The target was a methylated-DNA--[protein]-cysteine S-methyltransferase from Planctomycetota, a member of a family of DNA repair proteins. The site combined helical surfaces with neighbouring loops, and the binder was an 86-residue helical miniprotein. All structures and effects on binding were computed, not measured.

Target sequence: MCESEAAAARGDGKAVGKGAISARVPLVVQTPGGSVTLLTRDAQQALLLRVRIEAWLAGSADDFGDVPLAEGTAFQKACWRACCSIPRGETRSYSWLAAAAGSPRAARAAGQAMRRNPMPIVVPCHRVVGSGDWIGGYAGDARQSGPTLGIKRALLQLEARSSEVNSRAS

Starting binder: MDAVEFFESLTRSRRADLLYYVAIAEALRELARKHNPDFEEYVAEFVRQQIDHVSGFSSREAVLAFFREQVPGAYEIYERELRRRR

Predicted starting complex, target first:
């Protein structure tokens, strides 16, 4: 829920009635029923991201391209960036990922970068698959290089279903 | 150290990352709740990874308290999974 109005309604351009909003209330809090969140700009972006991920789960075509990459090594960031270029509903191999990240021989290390992805969904590591991650034939396989194989399958199926609906509904 | 003091002690870049981790943890918990309970394992693994990561530059006790306070549902799943692995 971005809506907020919450920040604006309390602040009118300024502090929502409390003097230290940006310094003292940077955190996202639950808001059902009457809670009001006093947000810094960074906390507002995180609240918006939660709303965007929930919308993405419901089928929106958000690609999260404005979200900065998390801290990591240069190679990790190159892998995460390349992963972000994979369109919804498509998959790529770990060999492709390593090459796209500038180190074509480093497929195993690219897989480790996906397992250490600190921002799943935003960086869609479920779209990177290997032979042990093959969808449909490996249900129950506990080996994985990111989300469990069952979770990868669920996310890919959710994306495929939403993609078909968006195509047909357009 | 309470969650606000802990959060304010971080650099700006780390504060921004941590807020995104909170948002993602809640979204994954919602995915588990609404769509596929197998995602609880992923919620637990995500929370564990972020606690371990942030503990590398902060007190683990403060990090645990922060995640318990800010994402109590996802943190409960993480704690439950820790107990199951005993």
């Amino acid at each position: 829920m971005c809506e907020s109005e919450a920040a604006a309604a309390r602040g009118d351009g300024k502090a929502v009635g409390k003097g230290a909003i940006s310094a003292r209330v940077p955190l996202v809090v639950q808001t059902p029923g009457g809670s009001v969140t006093l947000l810094t700009r960074d906390a507002q972006q995180a609240l918006l991201l939660r709303v965007r991920i929930e919308a993405w789960l419901a089928g929106s075509a958000d690609d999260f391209g404005d979200v900065p990459l998390a801290e990591g090594t240069a190679f990790q960031k190159a892998c995460w960036r390349a992963c972000c270029s994979i369109p919804r509903g498509e998959t790529r191999s770990y060999s492709w990922l390593a090459a796209a990240a500038g180190s074509p021989r480093a497929a195993r290390a690219a897989g480790q970068a996906m397992r250490r992805n600190p921002m799943p969904i935003v960086v869609p590591c479920h779209r990177v698959v290997g032979s042990g991650d093959w969808i449909g034939g490996y249900a129950g396989d506990a080996r994985q290089s990111g989300p469990t194989l069952g979770i990868k399958r669920a996310l890919l199926q959710l994306e495929a279903r939403s993609s078909e609906v968006n195509s047909r509904a357009s | 150290m309470d969650a606000v003091e802990f959060f304010e002690s971080l650099t700006r870049s780390r504060r921004a990352d941590l807020l995104y981790y909170v948002a993602i943890a809640e979204a994954l918990r919602e995915l588990a709740r609404k769509h596929n309970p197998d995602f609880e394992e992923y919620v637990a693994e995500f929370v564990r990874q972020q606690i371990d990561h942030v503990s590398g530059f902060s007190s683990r006790e403060a990090v645990l308290a922060f995640f318990r306070e800010q994402v109590p549902g996802a943190y409960e799943i993480y704690e439950r999974e820790l107990r199951r692995r005993r």

The binder's second helix lay across the target's 42–57 helix and its loops at 68–71 and 117–122. Its third helix met the latter loop and the target's helix around I151.

## Trial 1: positions 28, 39 and 42

Replacing L to I at position 28, F to L at 39 and Y to K at 42 was expected to reduce affinity greatly. Binder L28 had rested on target I121, F39 on I151, A154 and L155, and Y42 on P120 and I151. The variant could not be placed reliably. Losing the aromatic rings over a nonpolar patch may have mattered, but no replacement was tested alone.

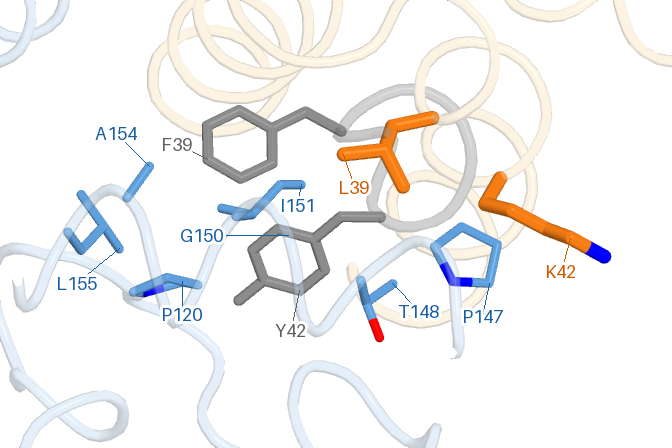
F to L at 39 and Y to K at 42 near target P120, I151 and L155, with old side chains gray, new ones orange and target residues blue. Only one of the repeated predictions is pictured each time, with dashes for its possible hydrogen bonds; the text goes by what most predictions agree on, which may be fewer bonds.

## Trial 2: position 16

A to R at position 16 was expected to enhance affinity. In the second helix, alanine had made no lasting contact, whereas arginine reached target D42 and P68 as the binder shifted. Its length, and perhaps its positive charge near an aspartate, seemed to suit this spot. This variant became the current lead.

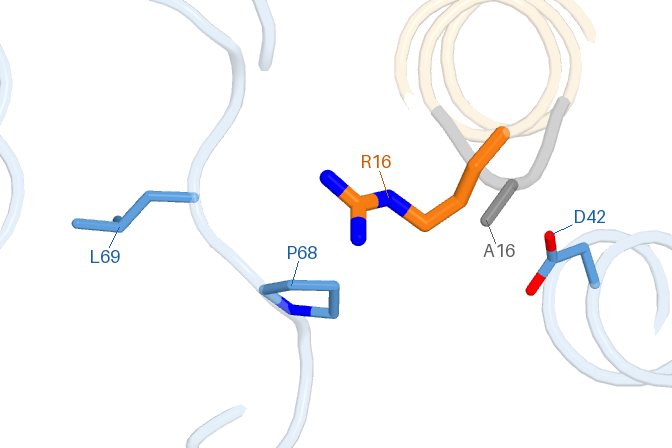
A to R at 16, with target D42, P68 and L69.

## Trial 3: position 17

D to N at position 17 left expected affinity essentially unchanged. The aspartate had rested on target A70 and hydrogen-bonded to the E71 backbone; neutral asparagine only grazed them. In the shifted pose, binder E26 gained a salt bridge with target R50, possibly offsetting the loss. The replacement was not kept.

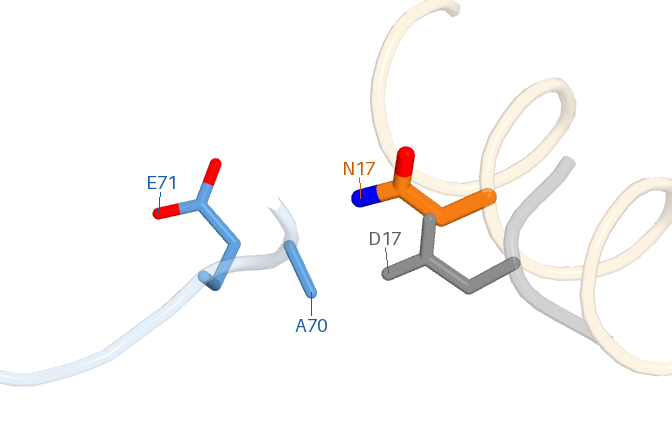
D to N at 17, with target A70 and E71.

## Trial 4: position 24

A large reduction in affinity was expected from I to F at position 24. Midway along the second helix, isoleucine had fitted against target M119 and P120. Phenylalanine met P120 and I121 instead, the binder moved, and its R16 lost target D42. The ring was probably too bulky here, and the current lead stood.

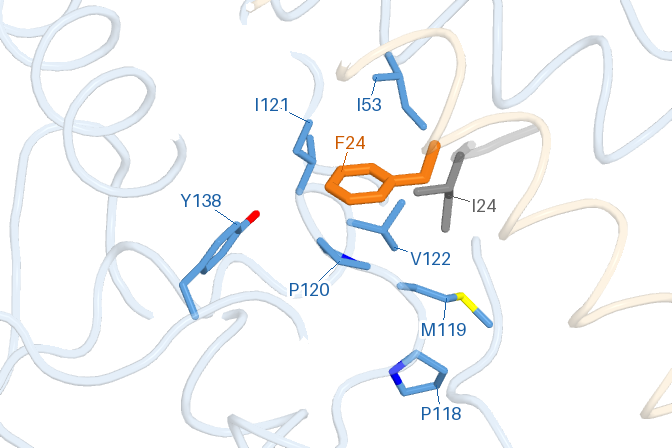
I to F at 24, with target M119, P120 and I121.

## Trial 5: position 15

R to N at position 15 was expected to reduce affinity sharply. The arginine had no consistent partner on the target, yet the variant had no dependable pose. Contacts did not explain this, although asparagine's lower helix propensity might have unsettled the second helix. Arginine stayed.

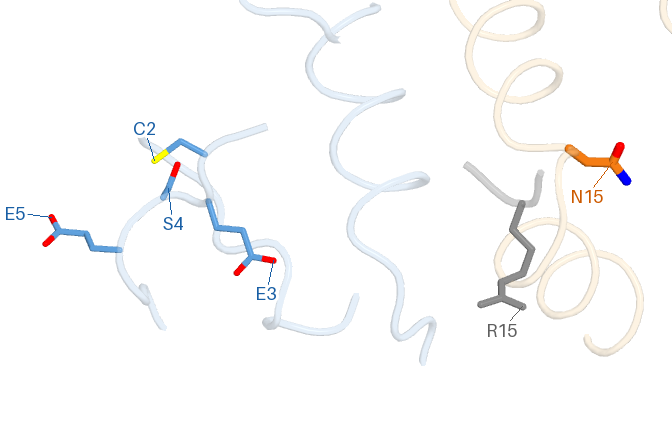
R to N at 15, with target residues C2 to E5.

## Trial 6: position 50

With Q to Y at position 50, affinity was expected to fall. This third-helix glutamine had only brushed target P118, and tyrosine kept no regular contact as the pose moved. The larger side chain evidently found nothing to grip, and it was dropped.

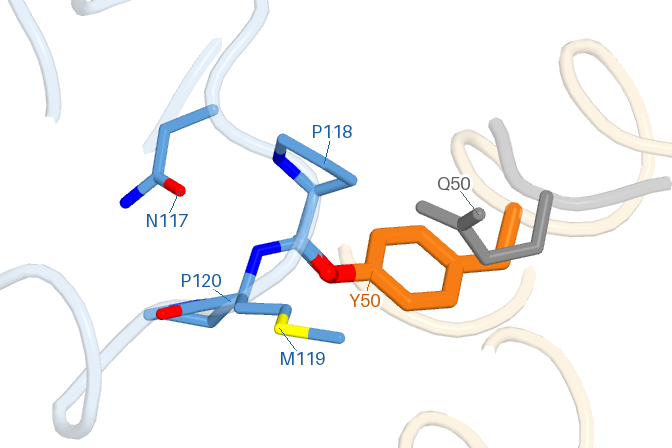
Q to Y at 50, with target N117 to P120.

## Trial 7: positions 17, 20 and 39

Together, D to V at position 17, Y to M at 20 and F to K at 39 were expected to reduce affinity greatly. Binder D17 had held the target's E71 backbone, Y20 had nestled among residues including A46, L49 and M119, and F39 had covered I151, A154 and L155. No trustworthy pose emerged. Valine cannot form a side-chain hydrogen bond, and lysine brings charge to a nonpolar surface, but the causes could not be separated. None was retained.

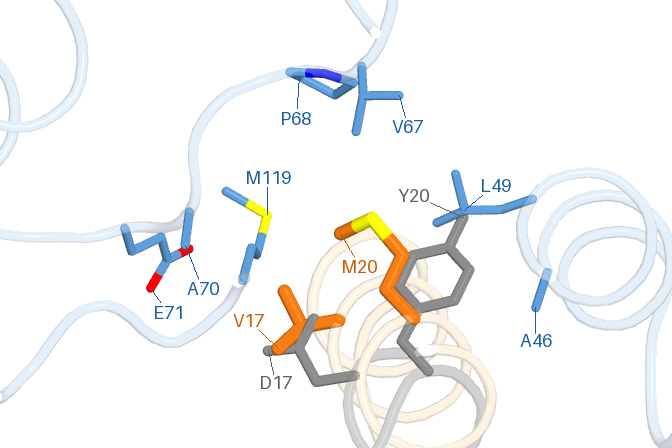
Y to M at 20 and D to V at 17, with target L49, A70, E71 and M119.

## Trial 8: position 50

Q to N at position 50 was expected to lower affinity. Glutamine had skimmed target P118, and the shorter amide only skimmed R116 through P118. As the binder moved, its I24 gained target L49 and I53, among other changes, but its Y42 lost P120. With both tyrosine and asparagine disfavoured, glutamine's length and flexibility appeared to suit this loop, and it remained.

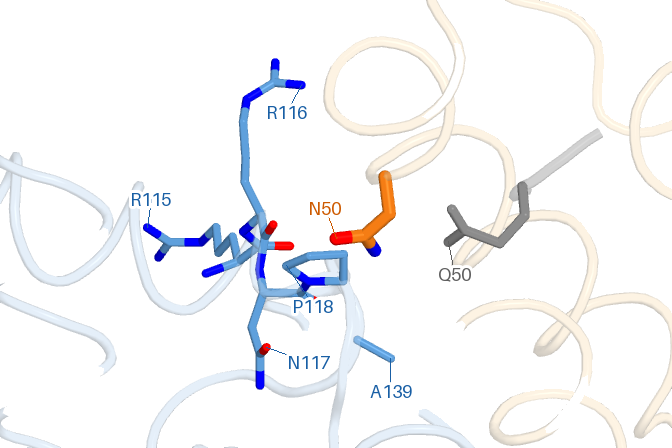
Q to N at 50 near target R116 to P118, with the old binder laid onto the new pose.

## Trial 9: positions 14, 21 and 50

A steep drop in affinity was expected for R to H at position 14, Y to N at 21 and Q to E at 50. Histidine gave up the salt bridge between binder R14 and target E71. Asparagine hardly reached target P118, where tyrosine had covered both P118 and M119. Glutamate did settle against P118, but the losses plausibly outweighed that, and the set was discarded.

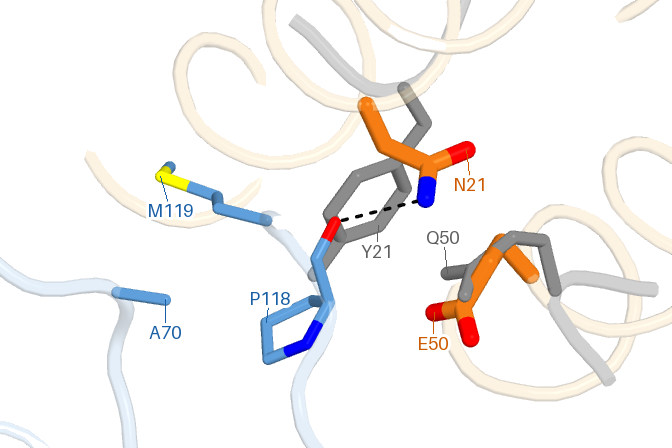
Y to N at 21 and Q to E at 50, with target A70, P118 and M119.

## Trial 10: position 20

Y to D at position 20 was expected to reduce affinity severely. Tyrosine had filled the space among target Q45, A46, L49, V67, P68 and M119; with aspartate, the binder's placement became uncertain. A short, charged side chain would fill little of this largely hydrophobic pocket and be costly to bury. The current lead was unchanged.

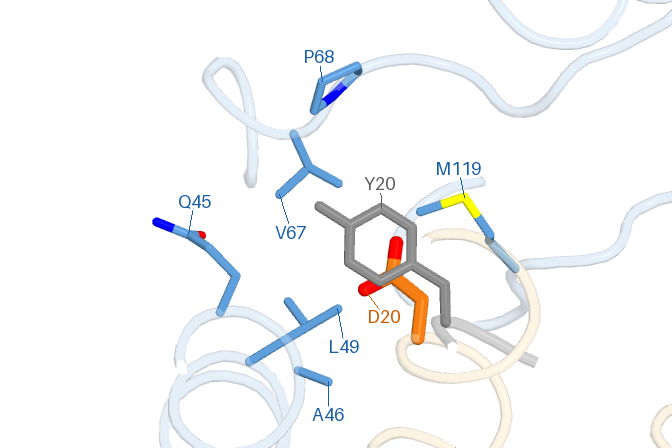
Y to D at 20, with target A46, L49, V67, P68 and M119.

## Trial 11: positions 17, 38 and 69

Affinity was expected to fall greatly with D to P at position 17, D to T at 38 and E to D at 69. Binder D17 had engaged target A70 and E71, D38 had no stable contact, and E69, in the fourth helix, had grazed target R24. The variant lacked a reliable pose and was set aside. Helix-breaking proline was a likely cause, though it was not isolated.

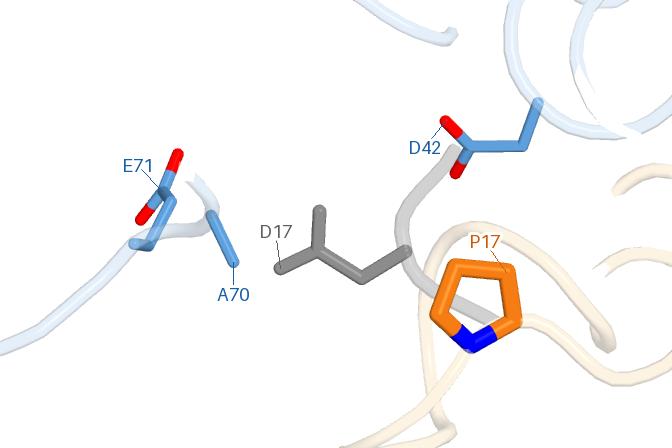
D to P at 17, with target D42, A70 and E71.

## Trial 12: position 13

S to E at position 13 was expected to enhance affinity greatly. Serine had just brushed target E71, and glutamate made no persistent contact, so the effect seemed indirect. The binder shifted, bringing its L19 onto target L27 and its I24 onto L49 and I53. Glutamate near the start of the second helix may have stabilised it or favoured this seating. This variant became the current lead.

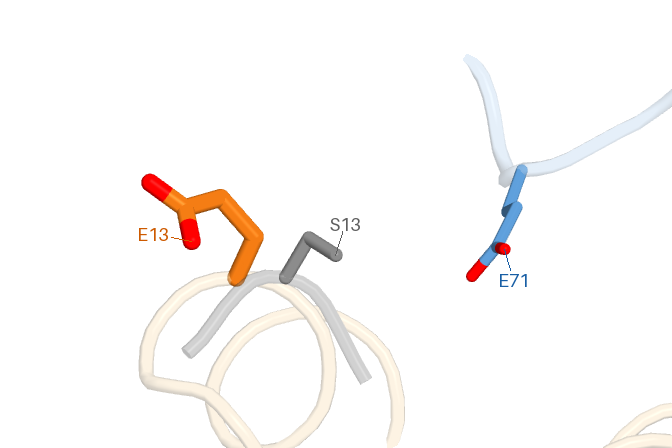
S to E at 13, with target E71.

## Trial 13: position 21

Y to L at position 21 was expected to weaken affinity markedly. Tyrosine had spanned target A70, P118 and M119, while leucine kept only P118. Binder D17 regained its hold on target A70 and E71, but R14 lost its salt bridge and Q50 lost a hydrogen bond to the P118 backbone. A broad ring seemed necessary to bridge these loops, so leucine was not adopted.

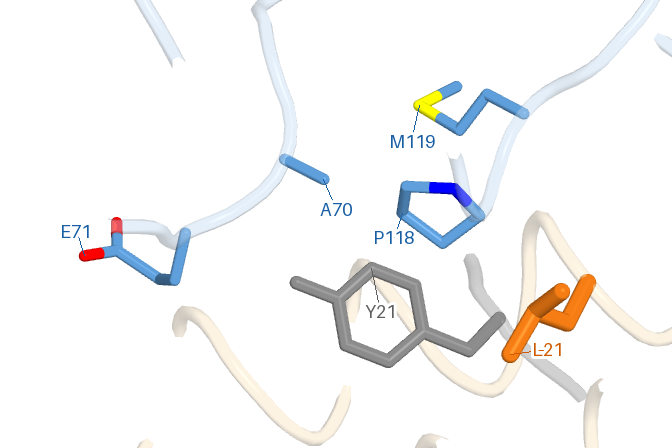
Y to L at 21, with target A70, E71, P118 and M119.

## Trial 14: position 38

D to A at position 38 was expected to reduce affinity. Neither side chain, early in the third helix, held a contact with the target. Nevertheless, binder I24 lost target I53, and binder H53 lost P118 and its hydrogen bond to the E71 backbone. The link to these distant changes was unclear, and aspartate stayed.

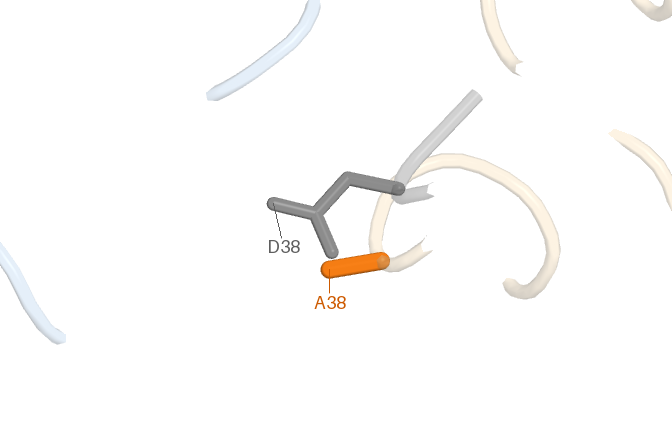
D to A at 38, with no target residue close enough to draw.

## Trial 15: position 48

Lower affinity was expected for R to A at position 48. Neither residue engaged the target from this third-helix position, but the pose moved: binder L19 lost target L27, and I24 lost L49 and I53. Arginine may have supported the binder's own shape, and it was retained.

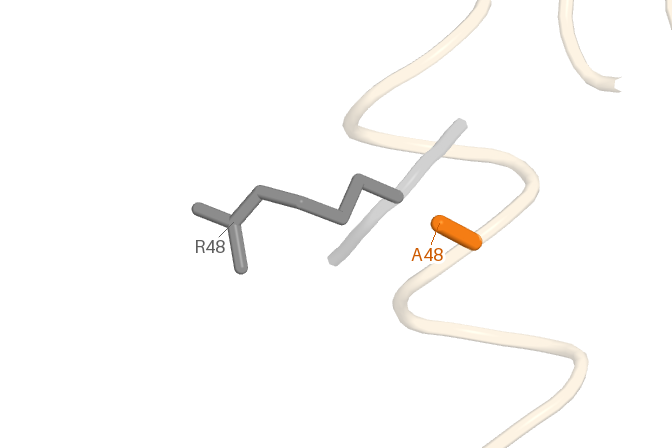
R to A at 48, with no target residue close enough to draw.

## Trial 16: position 17

D to N at position 17, now alongside binder E13, was expected to reduce affinity. Both side chains only grazed target A70 and E71. With the accompanying shift, binder L19 lost target L27, I24 lost L49, and H53 lost its hydrogen bond to E71. A replacement that had been neutral in trial 3 thus depended on its background, and it was again left out.

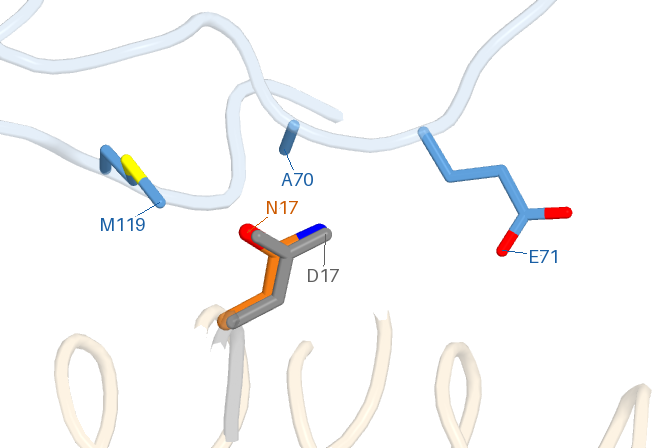
D to N at 17 near target A70, E71 and M119, with the old binder laid onto the new pose.

## Trial 17: positions 20, 21 and 49

Y to M at position 20, Y to F at 21 and Q to R at 49 were together expected to enhance affinity. Methionine kept target Q45, A46, L49 and M119 while giving up V67 and P68. Phenylalanine preserved the contacts with A70, P118 and M119, suggesting the hydroxyl was dispensable. In the third helix, arginine retained glutamine's packing and backbone hydrogen bond at target R115 and added a bond to the M114 backbone. Binder D17 also recovered A70 and its bond to E71, despite the nearby like charge. All three replacements were carried forward, though none could be credited individually.

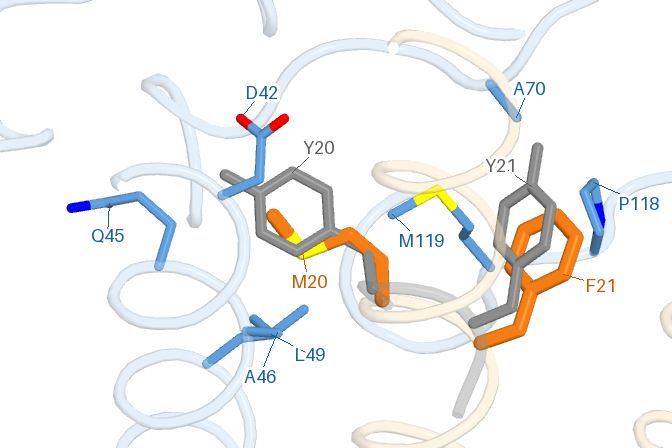
Y to M at 20 and Y to F at 21, with target A46, L49, A70, P118 and M119.

## What the target wants

Trial 17 gave the best design, with a confidently modelled interface and predicted affinity far above the start. It carried S to E at position 13, A to R at 16, Y to M at 20, Y to F at 21 and Q to R at 49.

Final binder: MDAVEFFESLTRERRRDLLMFVAIAEALRELARKHNPDFEEYVAEFVRRQIDHVSGFSSREAVLAFFREQVPGAYEIYERELRRRR

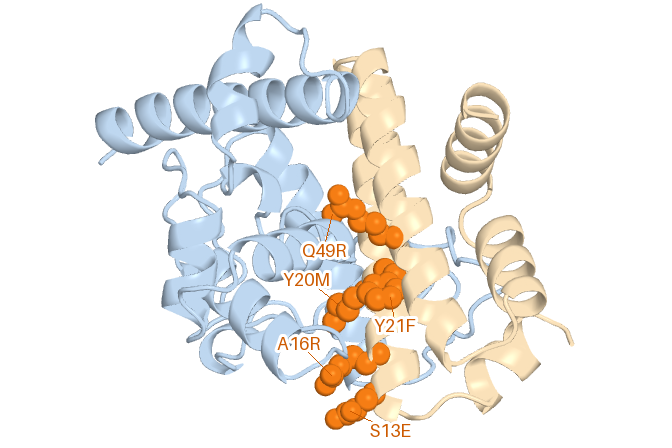
The final complex, with the target pale blue, the binder pale orange and side chains that differ from the start as orange spheres.

The predictions favoured a hydrophobic centre on the binder's second helix: methionine or tyrosine at 20 against target L49 and M119, an aromatic ring at 21 across A70 and P118, and isoleucine at 24 against I53 and P120. Binder F39 and Y42 covered the patch around target I151, although they were only changed in combinations.

Around this centre, the models favoured long, charged or polar side chains. Binder R14 and R16 met target E71 and D42, while D17, R49 and Q50 hydrogen-bonded to the target's loop or helix backbone. Binder E13, R15, D38 and R48 also mattered without steady contacts of their own.

The predictions argued against aspartate at binder position 20, leucine at 21, a bulky ring at 24, asparagine at 15 or 17, tyrosine or asparagine at 50, and trimming 38 or 48 to alanine.